Mutating a nanobody against a Flavobacterium DUF2007 protein

The target is a DUF2007 domain-containing protein from Flavobacterium.

Target sequence: MGLMKVFSGDEILAIALKTKLEEAGIETLMRNNNQSAIVLGTGGSIAVEIFIDESKYGKADPIITDFKMNL

Starting nanobody, numbered sequentially like the target: EVQLVESGGGLVQAGDSLRLSCTASGRTSGIFAVAWFRQAPGKEREFVSVILPKFGTADYADSVRGRFSISADSAKNTVYLQMNSLKPEDTAVYYCAVVLNPDRIGRYLRGNGDHWGQGTQVTVSS

In silico complex, binder last:
Amino acid sequence: MGLMKVFSGDEILAIALKTKLEEAGIETLMRNNNQSAIVLGTGGSIAVEIFIDESKYGKADPIITDFKMNL
Amino acid sequence: EVQLVESGGGLVQAGDSLRLSCTASGRTSGIFAVAWFRQAPGKEREFVSVILPKFGTADYADSVRGRFSISADSAKNTVYLQMNSLKPEDTAVYYCAVVLNPDRIGRYLRGNGDHWGQGTQVTVSS
């Protein structure tokens, strides 16, 4: 199937969510725009995105929900 | 149990540099993140910097970005905060904190963590 985005935000938070999902056996793809968006020193926070296989959403949803509620 | 000891504070002049150390002992294998906070007299504890040692990822508060650098030496269970171009506004007690559970990272970044060191005083005179 395809990939679905489940998080967009701060890199540290993205890595924390990625860690929890992978502890549960769910593979993640992390996309970080820092390298592409900051070429000329424009600065600022770049959203880091986490994607999962959409077939894993049922297993991932409670983990993501708990993570976001505890932010 | 993880125990934290901060060191390296002192009295310096504006423009000087200092390097703080945070050394962890005990059950250190589960450390997800190490963060630095600071608290000036009469103020709330504020975030300074964080590192995820396993990933090498670091971040900084805007007030210190470009002047402070955080690094880790896993062999020594030590995290360093290199503080350059110090200003009187940087005067504070500096605390390190460890984050064991990734779910708790948001609490720690807001300054509400449970595992803190005793602190080391940094005083920057003008």

All structures and binding outcomes here are computational predictions, not experimental measurements.

Trial 1 is F32Y, in the binder's CDR1. Computationally, this variant binds far less favorably than the starting design, which remains the current lead. Phe32 rests against the target's helical residues Ile15, Ala16 and Thr19. An added hydroxyl may suit that largely nonpolar patch poorly, but the variant has no reliable pose to check this against.

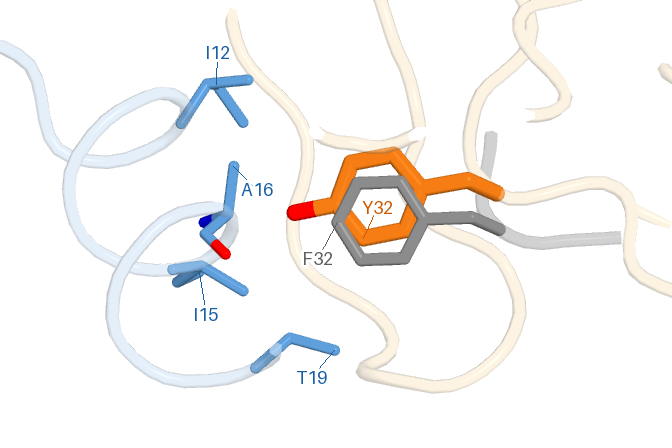
F32Y beside target Ile12, Ile15, Ala16 and Thr19, with the old side chain gray, the new one orange and target residues blue. Each close-up shows one of several predicted models, with close polar atoms joined by dashes; the text goes by what most predictions agree on, which may be fewer bonds.

Trial 2 is D103E, in CDR3, and predicted affinity is essentially unaltered. The binder's Asp103 lies against target Lys20 and forms a salt bridge with it. The longer glutamate only grazes target Lys20, Phe67 and Asn70, which suggests that the bridge brings little net benefit. Asp103 stays.

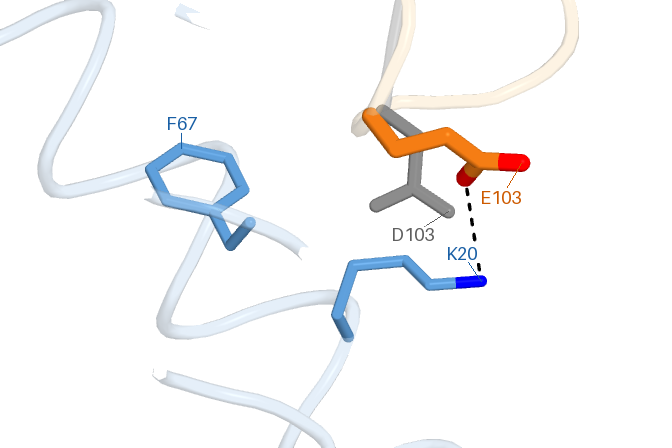
D103E with target Lys20 and Phe67.

Trial 3 combines F55P+D103S+R110L. In the model, it seems to bind about as strongly as the current lead, and it is not kept. In CDR2, Pro55 preserves phenylalanine's contact with target Ile15. In CDR3, Ser103 gives up the salt bridge, and Leu110 loses arginine's hydrogen bond to the backbone of target Leu71. The binder's Val50 and Thr57 also slip off target Ile12. Either these contacts are dispensable or the mutations offset one another.

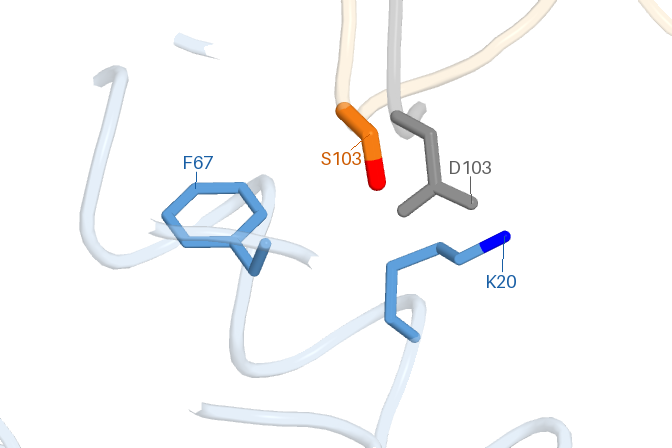
D103S with target Lys20 and Phe67.

Trial 4 is F32I+F55Y+T57V, and predicted affinity is greatly diminished versus the current lead. All three original residues touch target Ile15, with Thr57 in CDR2 also reaching Glu11 and Ile12. The variant cannot be placed with confidence. Reshaping so much of one patch may spoil the fit, but no single mutation can be blamed.

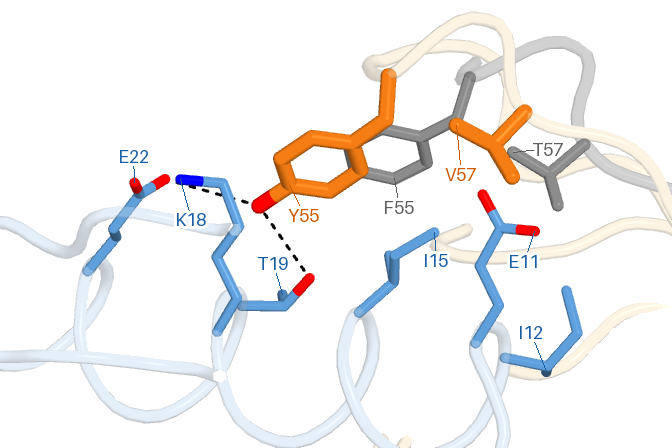
T57V+F55Y near target Glu11, Ile12, Ile15 and Thr19.

Trial 5, D59S in CDR2, gives no real change in predicted binding. The binder's Asp59 sits near target Asp10, another negative charge. Serine removes that pairing and settles against target Ile12, so the repulsion was probably a minor cost. The current lead stands.

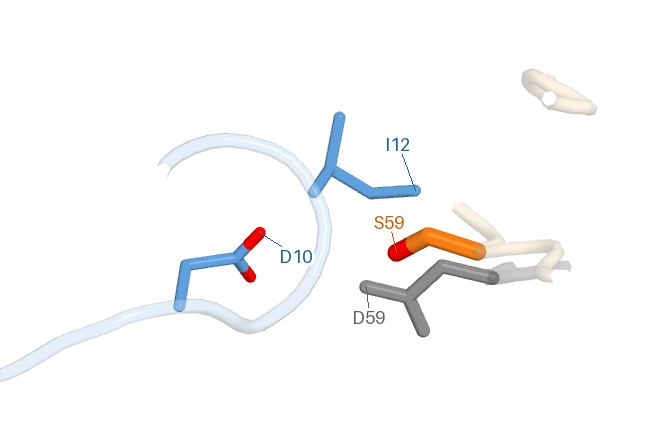
D59S with target Asp10 and Ile12.

Trial 6 is V50A+N101T+P102M. Computationally, it binds much less favorably than the current lead. Before the change, Val50 in CDR2 meets target Ile12, while in CDR3 Asn101 brushes target Lys20 and Pro102 sits on Ala16, Thr19 and Lys20. No dependable pose emerges afterward. Swapping a rigid proline for a long, flexible methionine could unsettle the loop, though the other mutations may contribute.

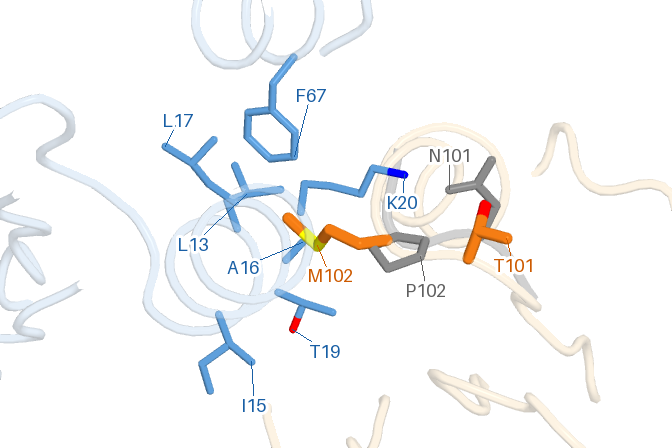
P102M+N101T laid onto the earlier design's pose, near target Ala16, Thr19 and Lys20.

Trial 7 is D103A, and predicted affinity is improved, making this the current lead. Alanine cannot form the salt bridge but still packs against target Lys20, and the binder's nearby Ile105 gains a contact with target Phe67. A small nonpolar group may suit the hydrocarbon stretch of the lysine without the cost of partly burying a charge. Glutamate and serine both made only glancing contact here, which fits that reading.

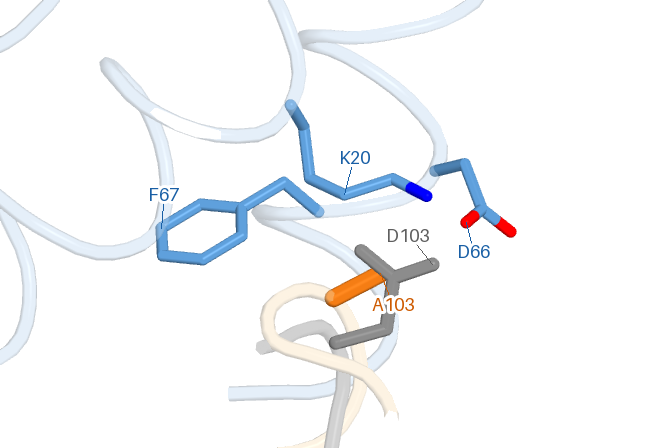
D103A with target Lys20, Asp66 and Phe67.

Trial 8 is V99N, in CDR3, and modelled affinity falls far below that of the current lead. Neither residue touches the target consistently, yet the binder adopts a different pose. Direct contacts do not explain this, though valine may support the loop's shape in a way that polar asparagine cannot.

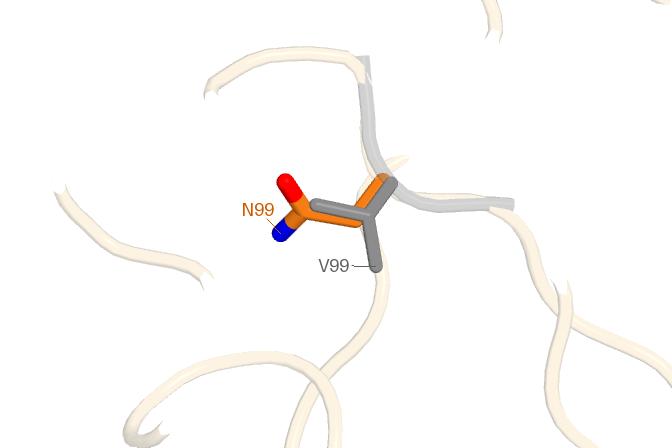
V99N, with the old binder laid onto the new pose and no target residue close enough to draw.

Trial 9, K54R+Y108F+N112R, gives a better predicted binder, and all three mutations join D103A in the current lead. In CDR2, Arg54 just reaches target Thr19, where lysine made no lasting contact. CDR3 positions 108 and 112 have no steady hold on the target before or after. The clearer gains are elsewhere: the binder's Asn101 now hydrogen bonds to target Lys20, and its Ile105 adds target Leu13. This suggests an indirect adjustment of CDR3, which cannot be credited to any one mutation.

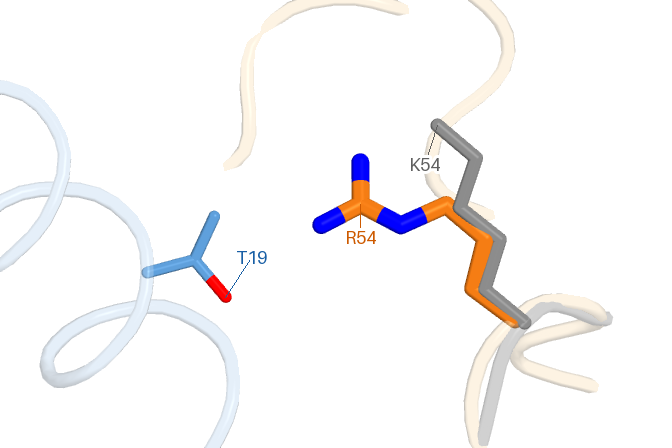
K54R with target Thr19.

Trial 10 is L52I, in CDR2. Computationally, it binds comparably to the current lead. Both isomers cover target Ile12 and Ile15, so this hydrophobic spot appears tolerant of where the side chain branches. Leu52 stays.

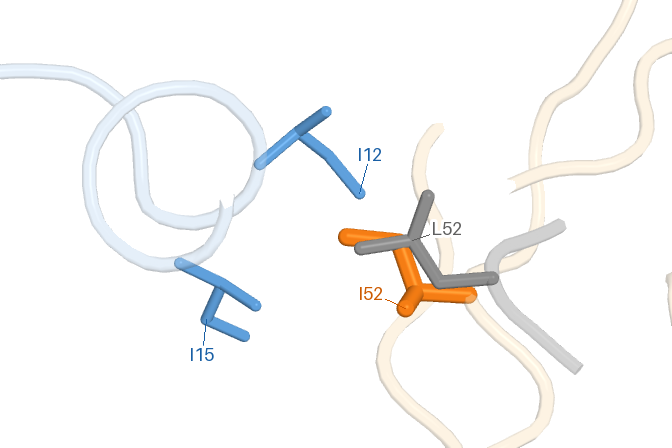
L52I with target Ile12 and Ile15.

Trial 11 is V50A+L52A+D59E, all in CDR2, and predicted affinity is compromised. Ala50 scarcely reaches target Ile12, and Ala52 keeps Ile12 but loses Ile15. Glu59 leans on Ile12 more than aspartate did, while bringing its charge close to target Asp10. The binder's Phe32 also loses target Thr19, and its Ile105 loses Ile12. Thinner hydrophobic packing and charge repulsion are both plausible causes.

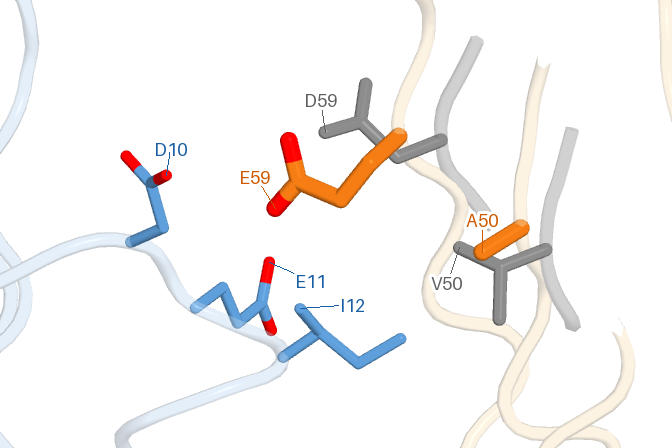
D59E+V50A with target Asp10, Glu11 and Ile12.

Trial 12 is G30S+A58G+G113A, one mutation in each CDR. The modelled variant seems to bind about as strongly as the current lead and is not carried forward. None of the original residues contacts the target steadily, and afterward only Gly58 skims target Ile12. Small substitutions away from the main contacts appear to be tolerated here.

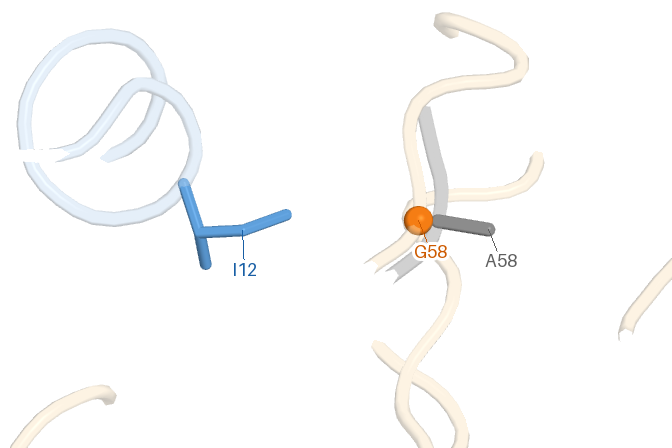
A58G with target Ile12.

Trial 13 is P102L, and predicted affinity is sharply diminished versus the current lead. Leucine meets the same target residues as proline: Ala16, Thr19 and Lys20. Its CDR3 neighbors, however, both let go of Lys20, with Asn101 losing its hydrogen bond and Ala103 its packing. Proline's ring restricts the backbone, so it probably positions those neighbors in a way that a bulkier, more flexible residue cannot.

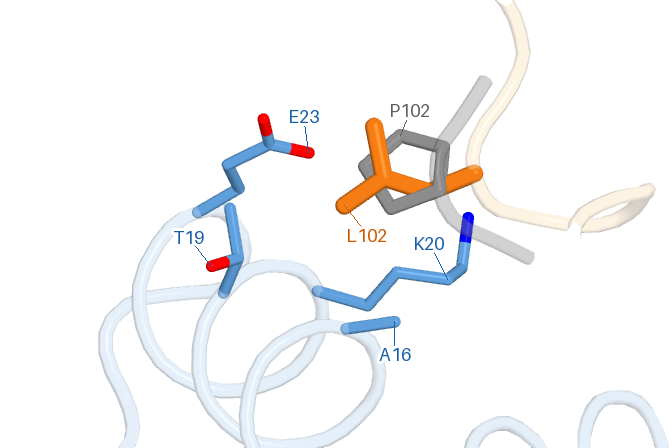
P102L with target Ala16, Thr19, Lys20 and Glu23.

Trial 14, F32L+A103D+G113P, gives a worse predicted binder than the current lead. Leu32 loses target Ile15 and only brushes Ala16 and Thr19. Asp103 restores the salt bridge to target Lys20 but lies near the like charge of target Asp66, while position 113 still makes no steady contact. The binder's Thr57 trades packing on target Ile12 for a hydrogen bond to Glu11, and its Asn101 loses the bond to Lys20. The new polar contacts apparently fail to repay these losses.

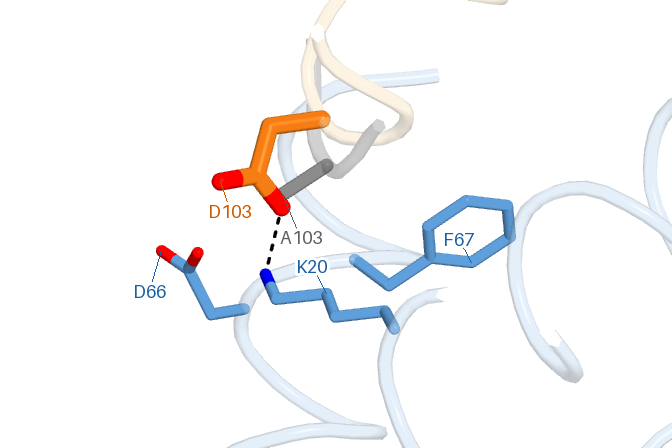
A103D with target Lys20, Asp66 and Phe67.

Trial 15 is F32Y+P102T+R107K. Computationally, it binds far less favorably than the current lead. Tyr32 keeps target Ile15 and Ala16 and hydrogen bonds to the Ala16 backbone, but loses Thr19. Of proline's partners, Thr102 retains only Ala16. Lys107 in CDR3 grazes target Asn70, as arginine did. The binder's Thr57 also comes off target Ile12 and Ile15, and its Asn101 no longer bonds to Lys20. The result is consistent with the earlier sensitivity of positions 32 and 102.

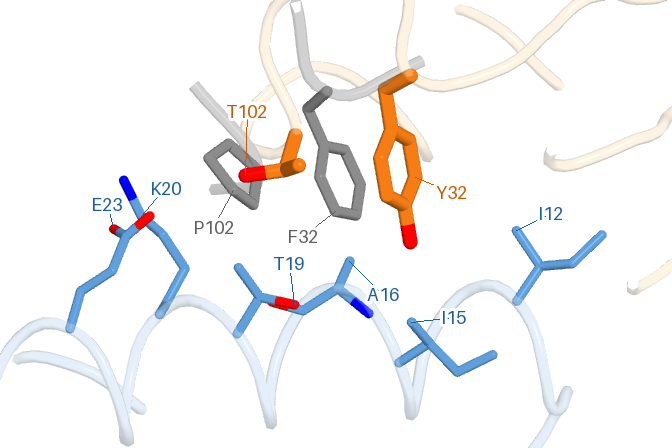
F32Y+P102T near target Ile15, Ala16, Thr19 and Lys20.

Trial 16 is T57P+I105L+G106D, and predicted affinity is severely compromised relative to the current lead. In CDR2, Pro57 keeps target Glu11 and Ile15 but drops Ile12. In CDR3, Leu105 holds target Ile12, Leu13 and Ala16 but misses Phe67. Asp106 rests on target Leu71, where glycine lightly touched Leu13, Asn70 and Leu71. Lost hydrophobic contacts may matter, as may the backbone constraints of adding a proline and removing a glycine, but the effects cannot be separated.

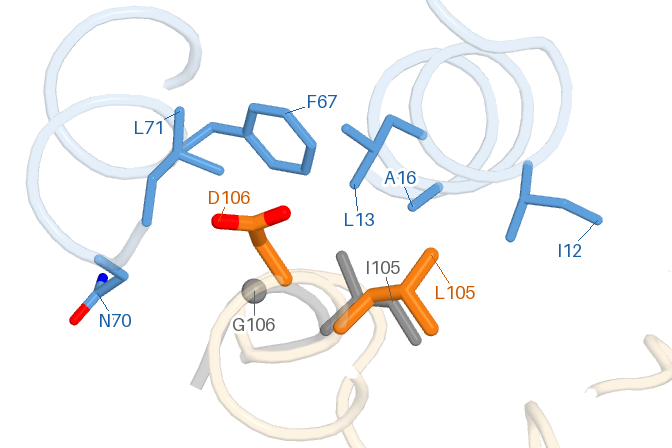
I105L+G106D with target Ile12, Leu13, Ala16, Phe67, Asn70 and Leu71.

The best design overall comes from trial 9 and carries K54R+D103A+Y108F+N112R. It is predicted to bind far better than the starting nanobody, with a confidently modelled interface.

Final sequence: EVQLVESGGGLVQAGDSLRLSCTASGRTSGIFAVAWFRQAPGKEREFVSVILPRFGTADYADSVRGRFSISADSAKNTVYLQMNSLKPEDTAVYYCAVVLNPARIGRFLRGRGDHWGQGTQVTVSS

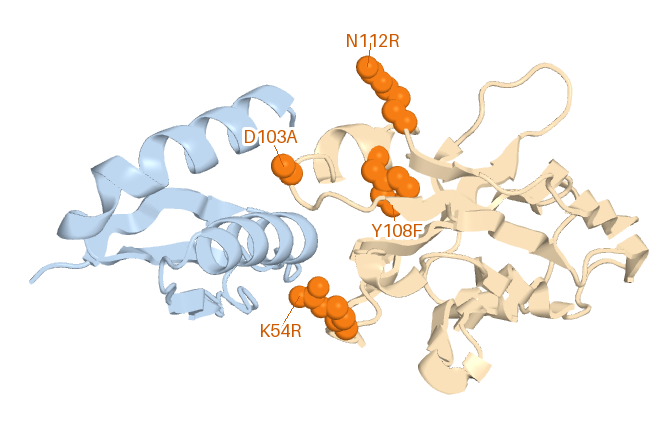
The whole final complex, with the target pale blue, the binder pale orange and side chains that differ from the start as orange spheres.

The predictions favor a binder that covers the target's helical patch of Ile12, Leu13, Ile15, Ala16 and Thr19 with closely fitting, mostly nonpolar side chains. On the binder, the clearest preferences are phenylalanine at 32 and proline at 102, with valine at 99 as a likely loop support. Val50, Phe55, Thr57 and either leucine or isoleucine at 52 extend the cover, and Ile105 reaches across to target Phe67, although positions 50, 55, 57 and 105 were changed only in combinations.

Around target Lys20, the predictions favor a hydrogen bond from the binder's Asn101 and a small alanine at 103 over a salt bridge. They also favor keeping Arg54, Phe108 and Arg112 as a set. They disfavor replacing Phe32 or Pro102, putting asparagine at 99, and combinations that trim the CDR2 hydrophobic residues or bring acidic side chains toward target Asp10 or Asp66.